User: A lone cysteine sits at the edge of a partly hydrophobic site on bacterial hemerythrin, my target. How does this 88-residue minibinder meet it?

Target: MKIEWTPDLAVGSPAIDDQHKELFHRVDQLLEACNQGKGRDTVGGLLKFLEEYVVTHFGTEEEYMTRFAYPKMAEHQAQHEQFVQSLAPLKEAFAKEGPGLNLVILTNRIIINWLNAHIRNVDKQLGAFLKDKL

Starting binder: DQFIEIKEFVLKNKDLEVIEVELKKFLYEIVDELKDEKDREDLKVVIEKFSKEQLKMLVEFVRDMENPKYYKEIFLNALRVIKNENNQ

Folding the sequences together gives this model.
Amino acid sequence: MKIEWTPDLAVGSPAIDDQHKELFHRVDQLLEACNQGKGRDTVGGLLKFLEEYVVTHFGTEEEYMTRFAYPKMAEHQAQHEQFVQSLAPLKEAFAKEGPGLNLVILTNRIIINWLNAHIRNVDKQLGAFLKDKL
Amino acid sequence: DQFIEIKEFVLKNKDLEVIEVELKKFLYEIVDELKDEKDREDLKVVIEKFSKEQLKMLVEFVRDMENPKYYKEIFLNALRVIKNENNQ
Repeated sequence: MKIEWTPDLAVGSPAIDDQHKELFHRVDQLLEACNQGKGRDTVGGLLKFLEEYVVTHFGTEEEYMTRFAYPKMAEHQAQHEQFVQSLAPLKEAFAKEGPGLNLVILTNRIIINWLNAHIRNVDKQLGAFLKDKL
Repeated sequence: DQFIEIKEFVLKNKDLEVIEVELKKFLYEIVDELKDEKDREDLKVVIEKFSKEQLKMLVEFVRDMENPKYYKEIFLNALRVIKNENNQ
């Protein structure tokens, strides 16, 4: 099973691209644990591990946006806030049902689809902006 | 693209029994690409024995999937999770 970052997702900032690679790695770890039938504690730990890195990654992007006065910072931050809020139903489903088919479905819908779209449509603009600043 | 075809079929049809036939064909094709014979055999049994609830969840999953990039990996993961659920 491989949910992996691919070169077509590159945004042109090595720091951001490396963090995107780590995000995909953590999603793959979560799904692989579900795939192996791991219990609530293991899968719950991996979900927390992924969520913590999402917050770290958003912090990195927002620090760059602040440092360089990125013109679209408010729009970009709003998408980060909306994503963090969207994790609530995924965490609720996990709390009620544990690792299972619904967690896999919600991980794809809420996390994988969002990462692909956000990177392609939003982070690439930030990466292009940062190219002349870093 | 196999995923685009099954998604269009699922969006067009509302009869679960009709959808089940085509969804199983789609999933068998993904499973047939696996190199490990035992893995293929195990997952084919999973596909054959979907509960009605599992089938409904997978149909909605097909309808809702917006990014086809990882569809093979995601459906294989779903099948293995169902296998684990069936063995509990």

Reply: Every structure and binding outcome here is computed, not measured. The binder's fourth helix lays Met57 and Phe61 against target Ile105 and pairs Asp64 with target Arg109. Its fifth helix stretches from Lys69, beside target Asp8, to Glu85, which hydrogen-bonds to the backbone of target Leu101.

User: What would you expect from N67E+R80K?

Reply: Expect stronger binding, probably. In a binder loop, Asn67 only grazes target Asn113 and Asn116, whereas the longer Glu67 rests against both and adds a backbone hydrogen bond with Asn113. Lys80 keeps the arginine's contact with target Asn35. Neither edit can take sole credit, and both carry forward in the parent, the best design so far.

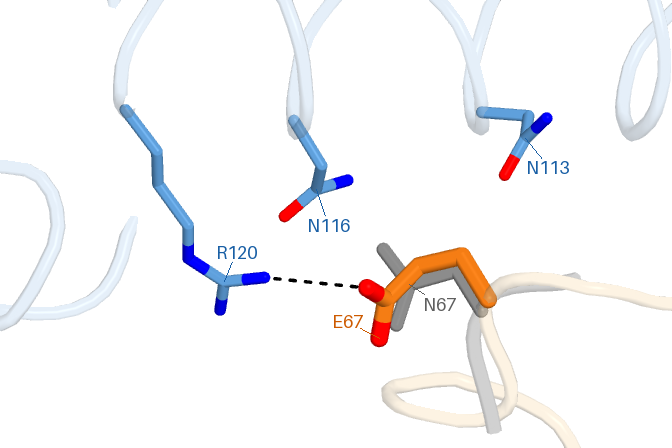
N67E near target Asn113, Asn116 and Arg120, with the old side chain gray, the new one orange and target residues blue. Throughout, dashed lines are the polar contacts of just the one model drawn; a bond that most other predictions lack is treated as absent in the text.

User: How does binding shift, if at all, with E85P?

Reply: It shifts sharply downward in the prediction. Proline loses the hydrogen bond to target Leu101 and finds no lasting contact. Leu101 begins a helix, where exposed backbone amides plausibly welcome a carboxylate.

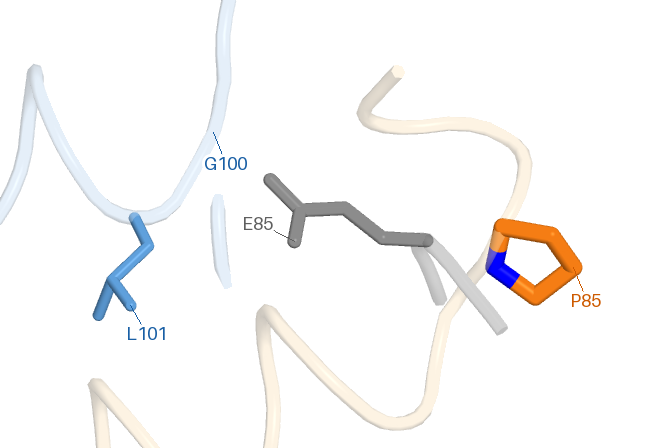
E85P beside target Gly100 and Leu101.

User: Does M57Q+K72E hurt binding?

Reply: Yes, it is predicted to hurt badly. Binder Met57 covers target Leu101, Asn102 and Ile105, while the polar glutamine keeps only Leu101. Glu72 gives up the lysine's contact with target Met1. Lost hydrophobic cover is a likely cost, though either edit could be responsible.

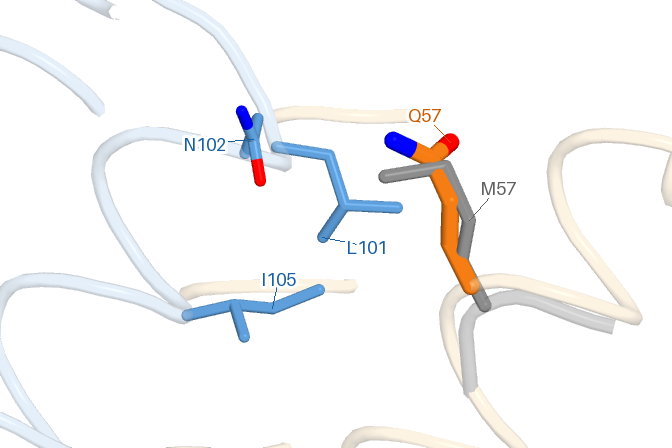
M57Q with target Leu101, Asn102 and Ile105.

User: How does E73L+E85D affect recognition of the target?

Reply: Predicted recognition suffers greatly. Binder Leu73 touches the target's first three residues, as the glutamate does. Asp85 keeps its charge but loses the bond to target Leu101, which suggests that reach matters, although this pair does not isolate it.

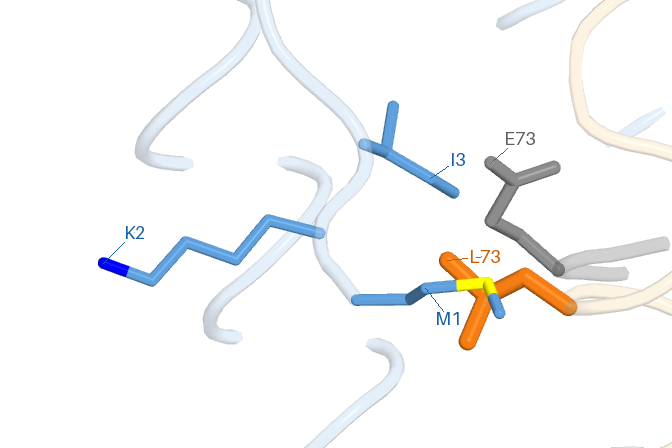
E73L against target Met1, Lys2 and Ile3.

User: Does E33I+E67D make a better or a worse binder?

Reply: Neither; it is modelled as comparable, so the parent stays. Ile33, on the binder's second helix, settles against target Met1, while the shorter Asp67 draws back from target Asn113 and Asn116. The changes may cancel, or both may matter little.

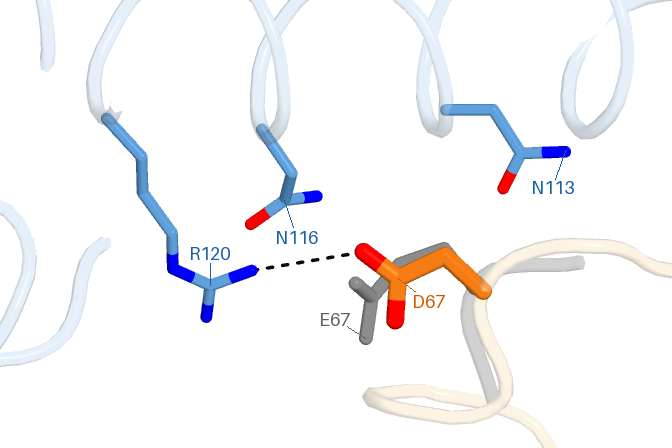
E67D near target Asn113, Asn116 and Arg120.

User: What should I expect from A78I+E85V?

Reply: Expect much weaker binding. Binder Ala78 hardly reaches the target, and the larger isoleucine meets target Ile105. Valine's side chain, however, cannot hydrogen-bond to Leu101, and binder Tyr70 slips off target Ile112. The added bulk may be harmful or simply fail to compensate.

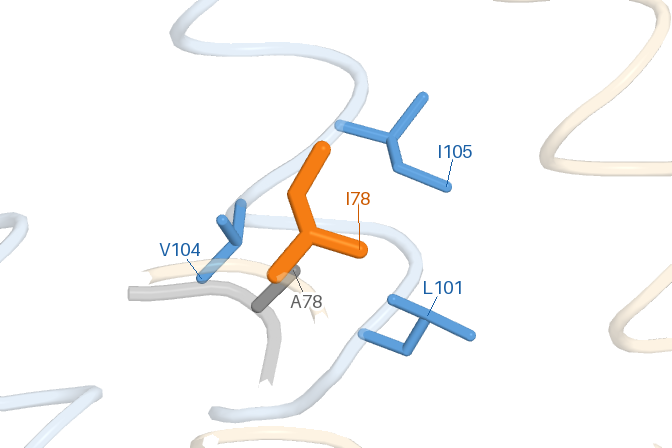
A78I with target Leu101, Val104 and Ile105.

User: Which way, if any, does E85M shift binding?

Reply: Far downward, by prediction. Methionine is long and flexible like glutamate, yet it only brushes target Gly100 and Leu101 and makes no backbone bond. Length without the carboxylate appears insufficient.

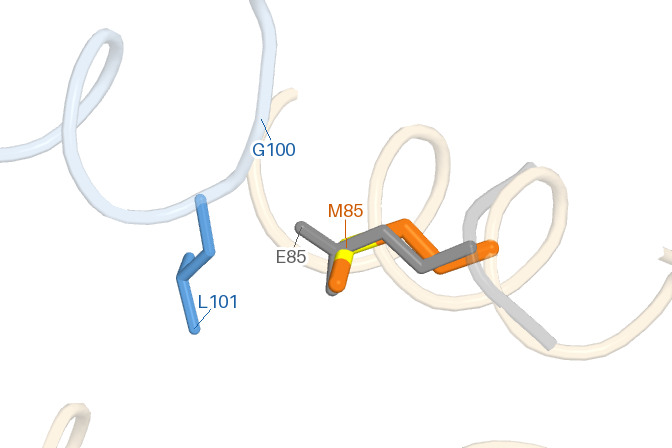
E85M beside target Gly100 and Leu101.

User: Does E73P+I74L hurt the binder?

Reply: No, it helps predicted binding, and both edits join the parent. In the fifth helix, Pro73 keeps the contacts with target Met1, Lys2 and Ile3, while Leu74 keeps Ile3 and Asn108 but leaves Ile112. Elsewhere, binder Glu60 gains a salt bridge to target Arg109, and Phe61 reaches target Val104. Proline usually strains a helix but is better tolerated near its start. The pair may subtly reseat the binder, since the local contacts alone do not explain the gain.

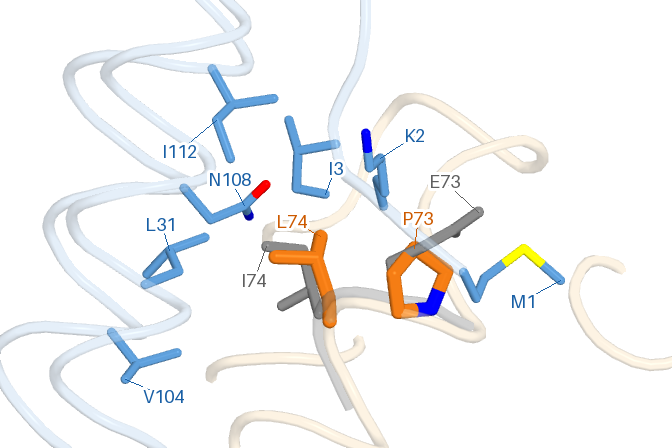
E73P+I74L with target residues including Met1, Lys2, Ile3, Asn108 and Ile112.

User: What does E85W do to recognition?

Reply: Recognition suffers heavily in the model. Tryptophan lies against target Gly100 and Leu101, but the hydrogen bond disappears. With no other contacts changing, packing seems a poor substitute for that bond.

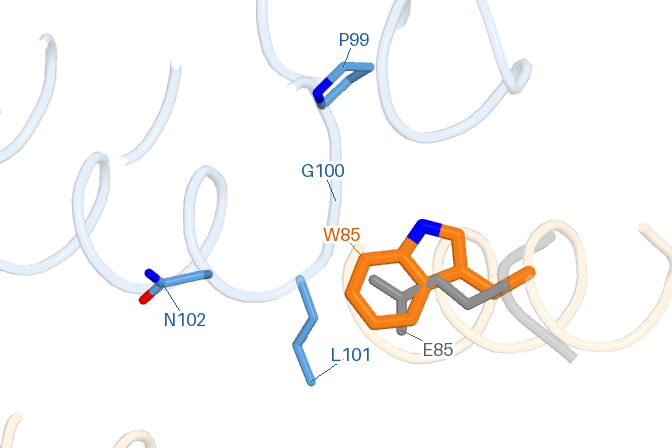
E85W with target Pro99, Gly100, Leu101 and Asn102.

User: Is the E66R+E67F mutant a better or a worse binder?

Reply: Neither; predicted binding stays comparable, and the parent is kept. Arg66 retains the contact with target Asn113 and adds a backbone hydrogen bond. Phe67 spreads over target Asn113, Asn116 and Ala117, giving up the salt bridge that Glu67 makes with Arg120 in the current parent. This loop seems to accept quite different chemistry.

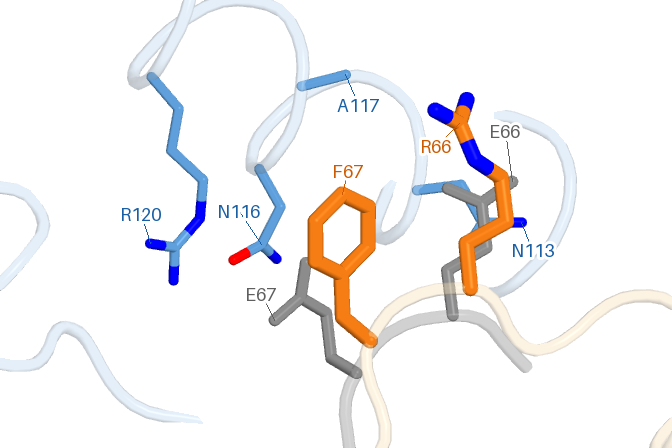
E66R+E67F near target Asn113, Asn116, Ala117 and Arg120.

User: What would you expect with K69H+K80D?

Reply: Expect far weaker binding. Binder Lys69 hydrogen-bonds to target Thr6 and pairs with Asp8, and the shorter, mostly neutral histidine does neither. Asp80 still touches target Asn35. The contacts point toward position 69, but the charge reversal at 80 may contribute.

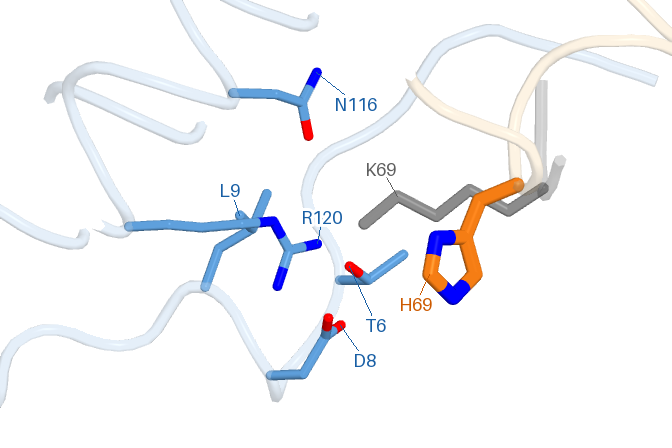
K69H with target Thr6, Asp8, Leu9, Asn116 and Arg120.

User: How does binding shift with K69F+E85Y?

Reply: The computed shift is steeply downward. Phe69 still touches target Thr6 but offers neither hydrogen bond nor salt bridge, and Tyr85 has no stable partner in place of Leu101. Polar links vanish at both ends of the binder's fifth helix, which probably explains the drop.

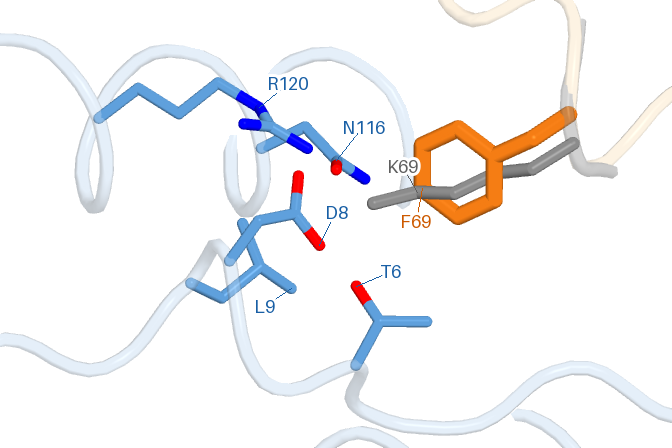
K69F with target Thr6, Asp8, Leu9, Asn116 and Arg120.

User: Does D64Q+L74F hurt binding?

Reply: Yes, predicted binding weakens. Neutral Gln64 hydrogen-bonds to target Arg109 instead of forming a salt bridge, and binder Glu60 loses its bridge too. Phe74 leaves target Ile3 for Val104 and Ile112 while keeping Asn108. Lost charge pairing, extra bulk or both could be at fault.

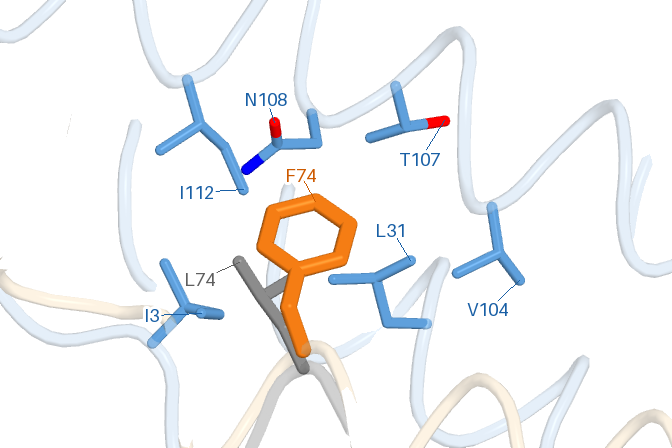
L74F among target residues including Ile3, Val104, Asn108 and Ile112.

User: Can you explain the effect of N77S on recognition?

Reply: Recognition is predicted to improve, and this mutant becomes the parent. Binder Asn77 hydrogen-bonds to the backbone of target Leu31, whereas serine bonds to Asn35 and touches Val104. Binder Val81 also regains contact with Val104, so the smaller side chain may let the fifth helix sit more snugly.

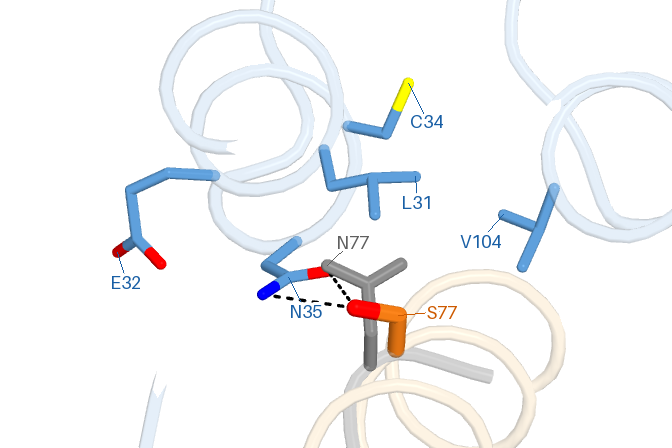
N77S with target Leu31, Glu32, Cys34, Asn35 and Val104.

User: Would Y70L+K80F give a better or a worse binder?

Reply: Neither; it is computed to be comparable, so the parent stands. Binder Tyr70 touches target Ile3, Phe24 and Ile112 and bonds to the Glu4 backbone, while leucine keeps only Ile3. Binder Lys69 also loses its bond to target Thr6, and Phe80 meets Asn35 as lysine does. The contacts do not explain why these losses cost so little.

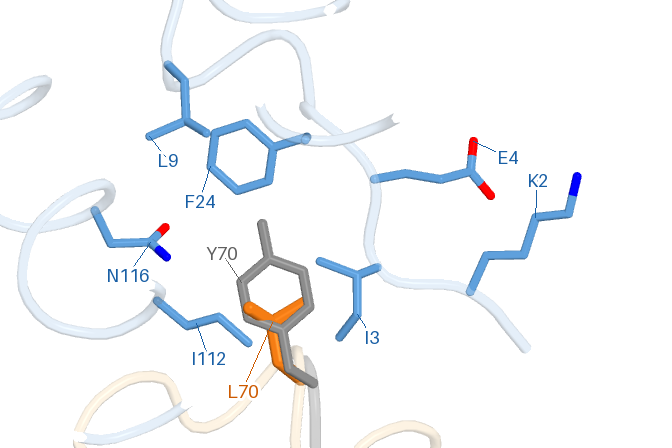
Y70L with target residues including Ile3, Glu4, Phe24 and Ile112.

User: What would you expect from P73A+L74V?

Reply: Expect weaker binding, likely. Ala73 preserves proline's contacts with the target's first three residues, but the shorter Val74 scarcely reaches Ile3 and Asn108, where leucine rests. An underfilled interface is plausible, though removing proline may also matter.

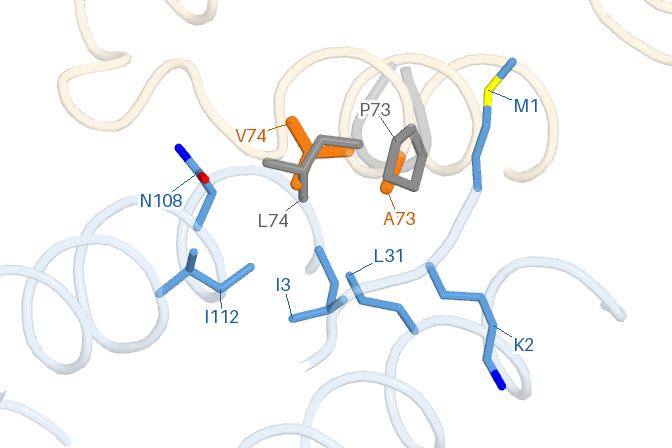
P73A+L74V with target residues including Met1, Lys2, Ile3 and Asn108.

User: Which design comes out best overall?

Reply: The one carrying N67E+E73P+I74L+N77S+R80K. It is predicted to bind far better than the start, with a confidently modelled interface.

Final binder: DQFIEIKEFVLKNKDLEVIEVELKKFLYEIVDELKDEKDREDLKVVIEKFSKEQLKMLVEFVRDMEEPKYYKPLFLSALKVIKNENNQ

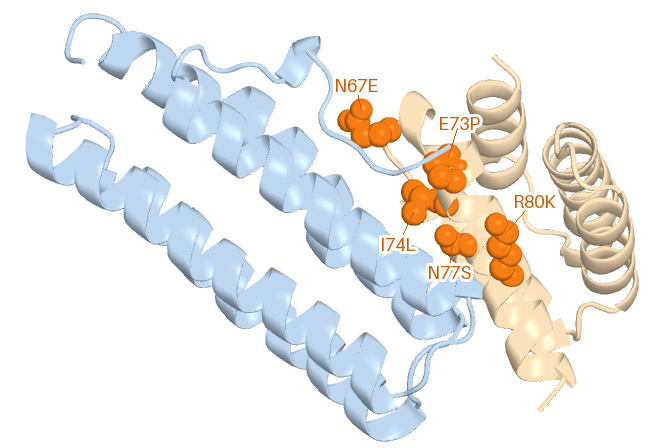
The whole final complex, with the target pale blue, the binder pale orange and side chains that differ from the start as orange spheres.

User: What does this target want from a binder?

Reply: The predictions favor a hydrophobic middle held by polar anchors. The clearest anchor is binder Glu85 at the backbone of target Leu101: proline, methionine and tryptophan each do far worse on their own. Paired edits also support Lys69 facing target Thr6 and Asp8, and Asp64 facing Arg109, where Glu60 joins it.

Between these, binder Met57, Phe61, Val81 and Ile82 cover the patch formed by target Leu101, Val104 and Ile105. The predictions prefer a small, polar serine at 77, and leucine at 74 together with proline at 73. Loop positions 66 and 67 look more permissive, as do 70 and 80 when changed together to leucine and phenylalanine.

They argue against trading a polar anchor for hydrophobic contact and, less certainly, against glutamine at 57, an acid at 72 or 80, and a larger or smaller side chain at 74.